# Designing a minibinder against a Cordyceps HD domain-containing protein

A tryptophan sits at one edge of this site on an HD domain-containing protein from Cordyceps, its broad ring close to a tyrosine. From there, a helical surface of leucines and alanines runs toward an acidic loop. Every structure and binding verdict here comes from computation, and nothing has been measured.

Target: MNASFLADFADDELVSLAALHSYDFMSKLDASHDWEHIVRVASLAARIYRRSIESGELTHETCSLRKIMLAALLHDVADRKYIQPDQDPKTVLFELLTSLGADHSLATDVGVICHGVSYTGEIRDPDAVAALALTHRELAVVQDADRLDAIGAVGIGRLFTYGGAKTTRPLQGSLKHFDEKLLHLVPLMKTGAGSEMGRERTERLRLFKQWWDEECSITNGV

Starting binder, 64 residues: MSKKIRRKIRKMRRFFRLYRRLKEKVESGEATEKERELFDALDKNFPDIVFGIMLDSDDDDDDD

Backbone model:
Amino acid sequence: MNASFLADFADDELVSLAALHSYDFMSKLDASHDWEHIVRVASLAARIYRRSIESGELTHETCSLRKIMLAALLHDVADRKYIQPDQDPKTVLFELLTSLGADHSLATDVGVICHGVSYTGEIRDPDAVAALALTHRELAVVQDADRLDAIGAVGIGRLFTYGGAKTTRPLQGSLKHFDEKLLHLVPLMKTGAGSEMGRERTERLRLFKQWWDEECSITNGV
Amino acid sequence: MSKKIRRKIRKMRRFFRLYRRLKEKVESGEATEKERELFDALDKNFPDIVFGIMLDSDDDDDDD
């Protein structure tokens, strides 16, 4: 999977440096959270952005494609599970971005956007995330893109890769995640384009689960 | 940061310095024919060049 989306950012060295850093970091991780995930999220975010501009749901003045791309590239880099207990994720991202040449305002905004992407964080404090999405419209785009990658055909593959790489649970245990989280992501989508794409992908999950249940129902004498 | 990623960052910064310098010259009309041809090649191949720098993992692992 290449980084052809970078062609649109030839005037923006920071985006290419962020991509370089993200590639180096994600290449050390398992296939459920690799560079290919980052490329899909960045590409989905760009598509959601363009459709949202075309529909009038977002404007160039209220929503920055640059911030979207930086947040998409870096949203997993300072995840709590990869940093030291005494490190703060927003501080880690701020220092990274400023070291790559970002000004302080941009580094702060990208950190806030990345913080708001978390599903677990949103379930814990939905009002806080809703407020962030109103003041940082880029969050709506990046969050939708990231969640879209968790559902549909590739999302199914990622789910079982994670289960095999990070847990000892049986295959059926990974499928429980469908009911607990994945089948409920569409109501949390924050853009019209994200909701539309999410409905399509959710139907793929339901069909996959139907096939799975049929194959596991051998005790019904089929 | 590791020495490997710092080296890649330096390569990326060098590429962008050249790219910007050439772009300015082309846009201002001050570029020579050779400079314009180089810029056109860099611009056409921009994603591949950047991705090539990102993937660079030849013998760099052994230096220090």

Two binder helices cover the site. On the first, I5, K8, I9 and M12 lie along the target's L17 and L20, while R20 and K23 form salt bridges with its E13 and D11. On the second, M54 reaches the target's A19, L20, Y23 and W35. Each variant is built from the best design so far, called the parent, and compared with it.

1. Would P47F make the binder better? Probably not; it looks far worse. The parent's P47, on the second helix, rests against the target's A7, but with phenylalanine there the binder has no reliable modelled placement. The large ring may not fit this arrangement of the interface. The starting design remains the parent.

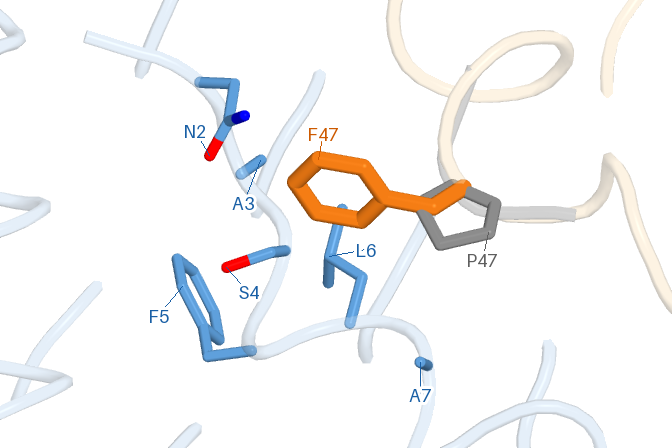
P47F overlaid on the parent's pose near target residues N2 to A7, with the old side chain gray, the new one orange and the target blue. Dashes in these pictures mark polar contacts in a single prediction; the discussion ignores those that don't recur across predictions.

2. Is K8N/R13Q/F16Y/I53M expected to enhance or reduce affinity? It is expected to reduce it sharply, and is dropped. In the parent, K8 lies on the target's L20, R13 hydrogen-bonds to the backbone of S99, F16 covers E13 and S16, and I53 only grazes L20. The variant finds no convincing pose, and the blame cannot be divided among the four mutations.

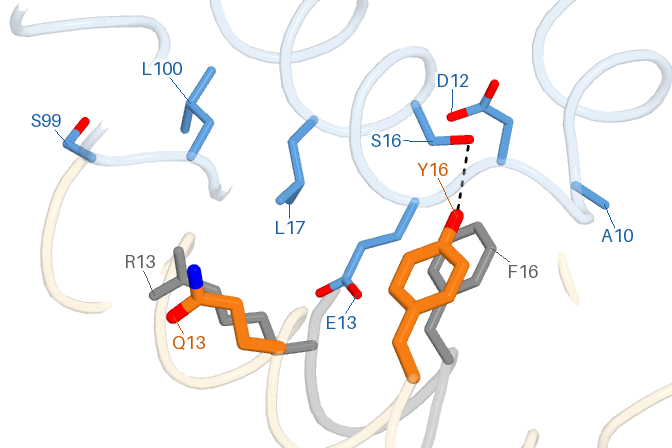
F16Y and R13Q beside the target's E13, S16, L17 and S99.

3. Is I9F/F16K/R20H/K23T predicted to bind more strongly than the parent? No, far more weakly, so the parent stays. The variant gives up both side chains that form salt bridges with the target's E13 and D11, enlarges the residue on L17 and trades an aromatic ring for a charge. Any of these could explain why its placement becomes uncertain.

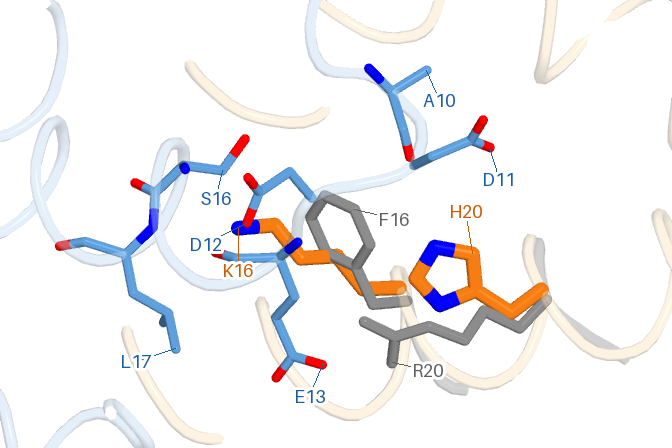
F16K and R20H overlaid on the parent's pose near the target's D11, E13 and S16.

4. Would R13M improve binding? Probably not; it looks worse and is set aside. Methionine cannot make the arginine's hydrogen bond to the backbone of the target's S99, and lies against D11 and E13 instead. The binder shifts, gaining contacts with L6, S16 and L17, while its I5 leaves H21 and D24 and its M12 leaves L17. On this parent, the exchange apparently does not pay.

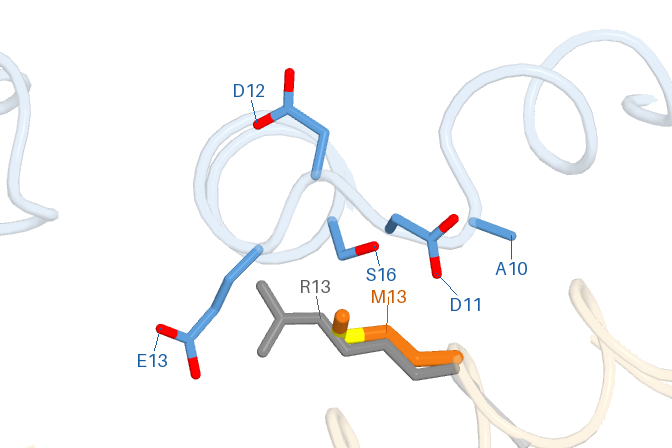
R13M near the target's D11 and E13, with the parent overlaid on the variant's pose.

5. Should K8I/M12I/F16L/K23D raise or lower affinity? The prediction is a steep fall, with no dependable pose, and the parent is kept. The binder's flexible M12 spans the target's S16, L17 and L20, which a shorter, branched isoleucine may struggle to do. K23D also puts an acid where lysine pairs with D11. The other two mutations alter contacts with L20, E13 and S16, so no single cause stands out.

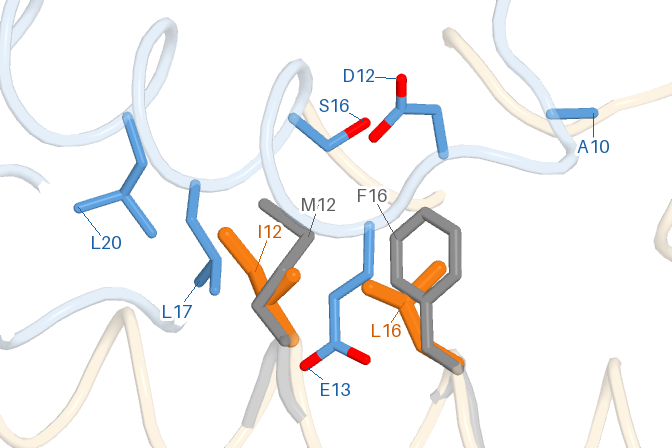
F16L and M12I overlaid on the parent's pose beside the target's E13, S16, L17 and L20.

6. Does K8Y/V50T/I53L/M54F come out as a stronger binder? No, it is predicted to be much weaker and is discarded. The binder's V50 and I53 hardly meet the target, whereas M54 nestles among A19, L20, Y23 and W35. A rigid phenylalanine may not follow that surface as methionine does, and K8Y adds another ring at L20. With no trustworthy pose, these remain guesses.

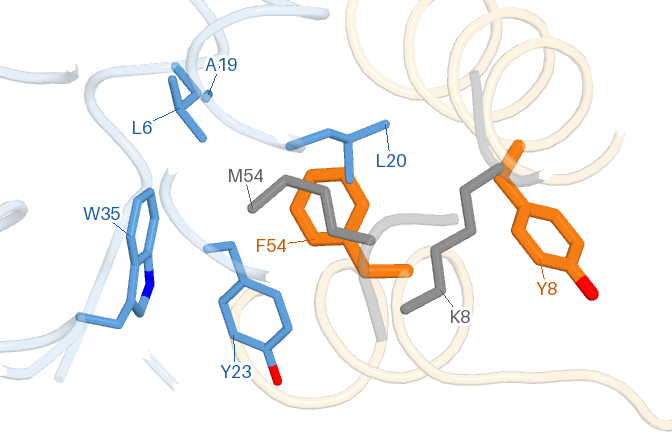
M54F and K8Y with the target's A19, L20, Y23 and W35.

7. Would I5P/F16Y/Y19T/L55F make a better binder? Probably not; it looks worse, and the parent stands. In a shifted pose, Y16 adds a hydrogen bond to the backbone of the target's A10, and F55 moves from Y23 to D24. However, P5 and T19 lose the steady contacts their predecessors made, and M12 leaves S16 and L17. The binder's K8 trades L20 for a salt bridge with D24, but comes near the like-charged K28. The lost packing plausibly outweighs the polar gains.

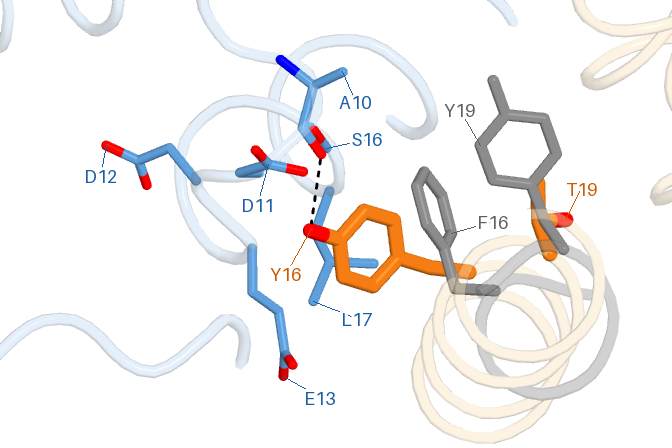
F16Y and Y19T near the target's A10, E13 and S16, with the parent overlaid on the variant's pose.

8. Is M12V/F16K/Y19I/L55F expected to help or hurt affinity? It is expected to hurt badly and goes no further. Three mutations shrink or charge first-helix side chains that cover the target's A10, E13, S16, L17 and L20, while the fourth puts a ring against Y23. No clear binding position emerges, perhaps because so much of the packing changes at once.

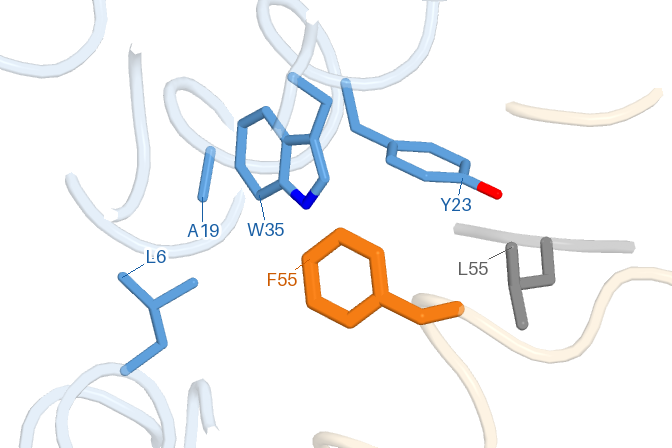
L55F with the target's L6, A19, Y23 and W35.

9. Is L55Q a stronger binder than the parent in the prediction? Yes, and it becomes the new parent. Glutamine still lies against the target's Y23, and its amide may suit the tyrosine's polar edge better than leucine does. The binder shifts so that its M1 meets L17, I9 meets S16 and F16 meets L6, while I5 leaves H21 and D24 and M12 leaves L17. The same changes accompany R13M in variant 4, so they cannot alone explain the gain.

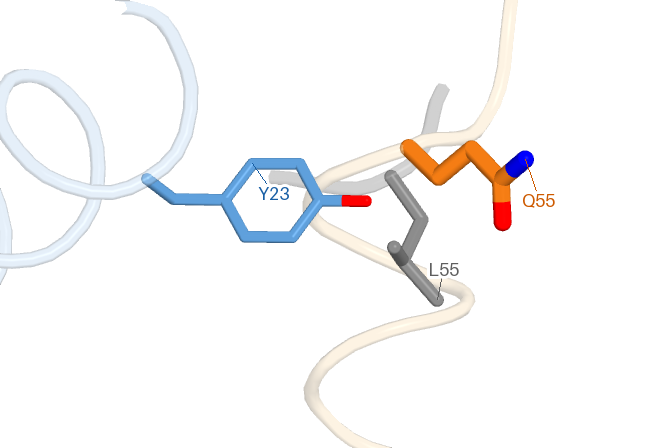
L55Q beside the target's Y23.

10. Would M1V/R13Y/Y19Q/M54I improve on this parent? Probably not; it looks far worse, lacks a credible pose and is dropped. The binder's R13 now only brushes A10, but M1 touches L17, Y19 covers S4 and A7, and M54 still spans four target residues. Shorter side chains at those three positions may leave gaps, though none is tested alone.

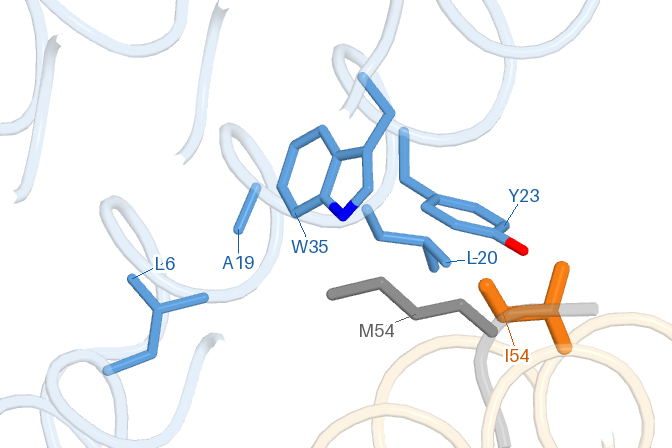
M54I among the target's A19, L20, Y23 and W35.

11. Is M1H/I5V/R17H/R20K expected to strengthen or weaken binding? Neither, so the parent is retained. H1 keeps the contact with the target's L17 and adds L100, and V5 stays on L20. Both arginines lose their salt bridges to D11: H17 hydrogen-bonds to it instead, and K20 rests on A7. The binder's M12 also leaves S16. Meanwhile its R13 picks up a salt bridge with D11, suggesting that several positions can supply that charge.

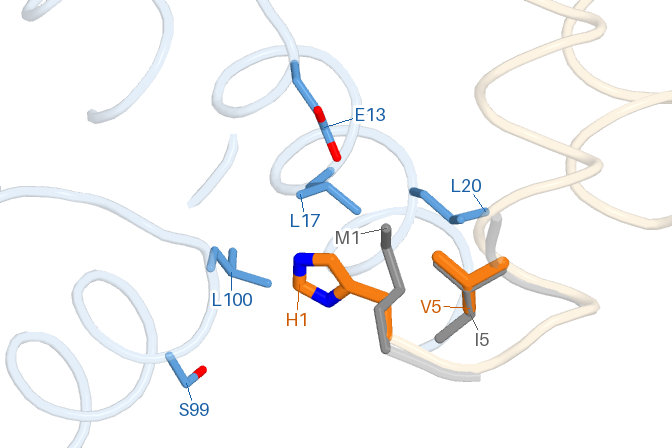
M1H and I5V near the target's L17, L20 and L100.

12. Is F51V predicted to bind more tightly than the parent? Yes, and it is carried forward. The phenylalanine contacts the target's M1, A3, W35 and V39, whereas valine gives these up and touches Y23. The binder's Q55 also gains a hydrogen bond to Y23. The smaller side chain may let the second helix settle more comfortably against the tyrosine.

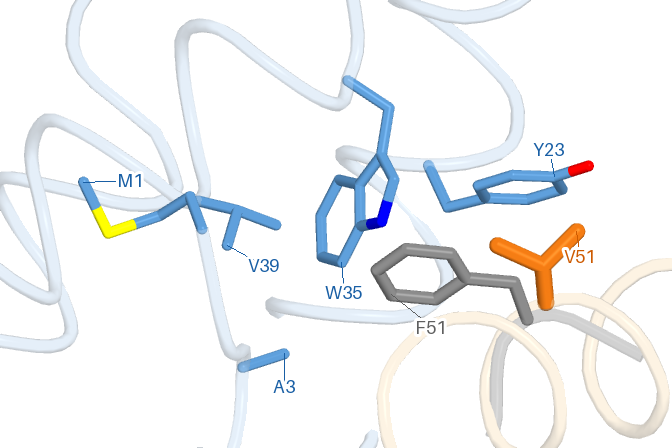
F51V with the target's M1, A3, Y23, W35 and V39.

13. Would K4L/I9V/R13M/P47F make the binder better? Probably, yes, and it takes over as parent. Position 4 has no lasting target contact either way, and V9 keeps S16 and L17. M13 lies along the target's D11, E13 and S16, where arginine only skimmed A10. P47 touched N2, but F47 reaches M1, W35, E36 and V39, and the binder's F46 gains L6. Both P47F and R13M look harmful alone on the starting design. The pose has since shifted, and F47 covers much of the patch that F51 vacated, so F51V may have made room for it. Still, the credit belongs to the four mutations together.

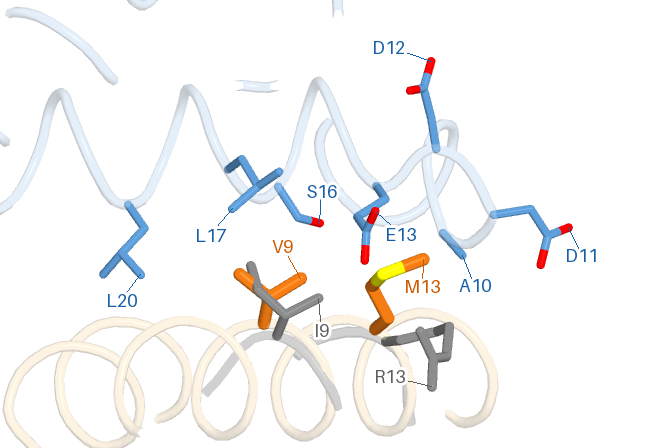
I9V and R13M beside the target's D11, E13, S16 and L17.

14. Is S57N expected to enhance or reduce affinity? It is expected to do neither, and is not kept. Position 57 sits in a loop beyond the binder's second helix, where neither serine nor asparagine makes steady contact with the target. Swapping these small polar residues seems to matter little.

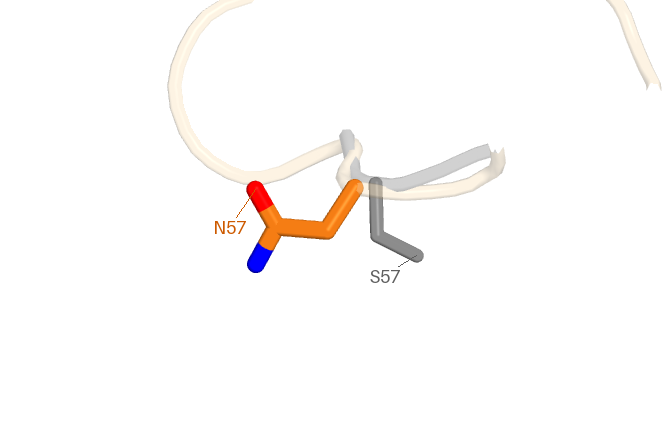
S57N, with no target residue close enough to draw.

15. Is I5V modelled as a stronger binder than the parent? No, it is about equivalent, so isoleucine stays. Both branched side chains rest on the target's L20, as in variant 11, and the extra carbon of isoleucine appears to add little.

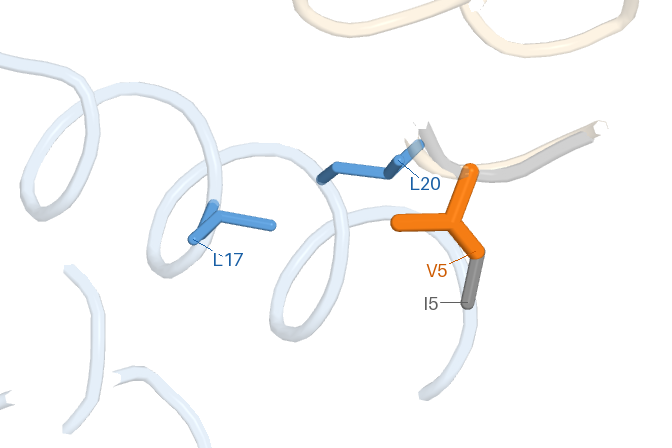
I5V beside the target's L17 and L20.

The best design overall is variant 13, which carries K4L/I9V/R13M/P47F/F51V/L55Q relative to the start. It is predicted to bind far better than the starting design, with a confidently modelled interface.

Final binder: MSKLIRRKVRKMMRFFRLYRRLKEKVESGEATEKERELFDALDKNFFDIVVGIMQDSDDDDDDD

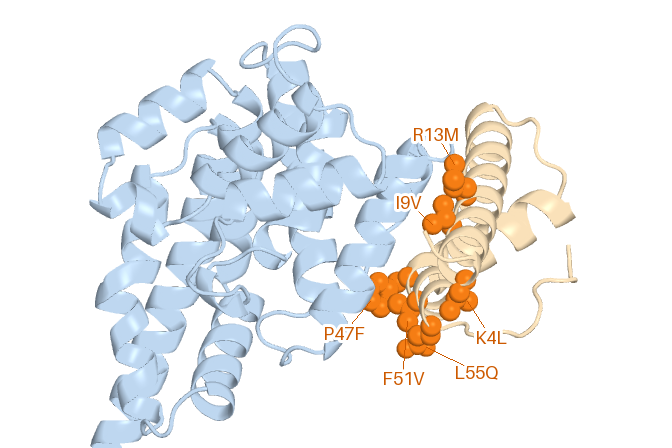
The final complex, with the target pale blue, the binder pale orange and side chains that differ from the start as orange spheres.

What does this target want from a binder? The predictions favor a largely nonpolar first-helix face. Binder positions 5 and 9 take branched side chains against the target's S16, L17 and L20, with M1 and K8 alongside. Methionines at 12 and 13 lie over S16, and aromatic residues at 16 and 19 cover the stretch from S4 to A10. The target's D11 wants a positive partner, here R17 and R20.

On the second helix, the predictions favor F46 over the target's L6 and A7, and a flexible methionine at 54 among A19, L20, Y23 and W35. Beside Y23, they prefer a small valine at 51 and a hydrogen-bonding glutamine at 55. Phenylalanine at 47 then reaches W35 and V39.

The predictions argue against adding P47F or R13M alone to the starting design, and against replacing several packing residues of the first helix at once. Every variant that replaces M12, F16, Y19 or M54 fares worse, although always alongside other mutations, so keeping those four is a sensible precaution rather than a firm rule.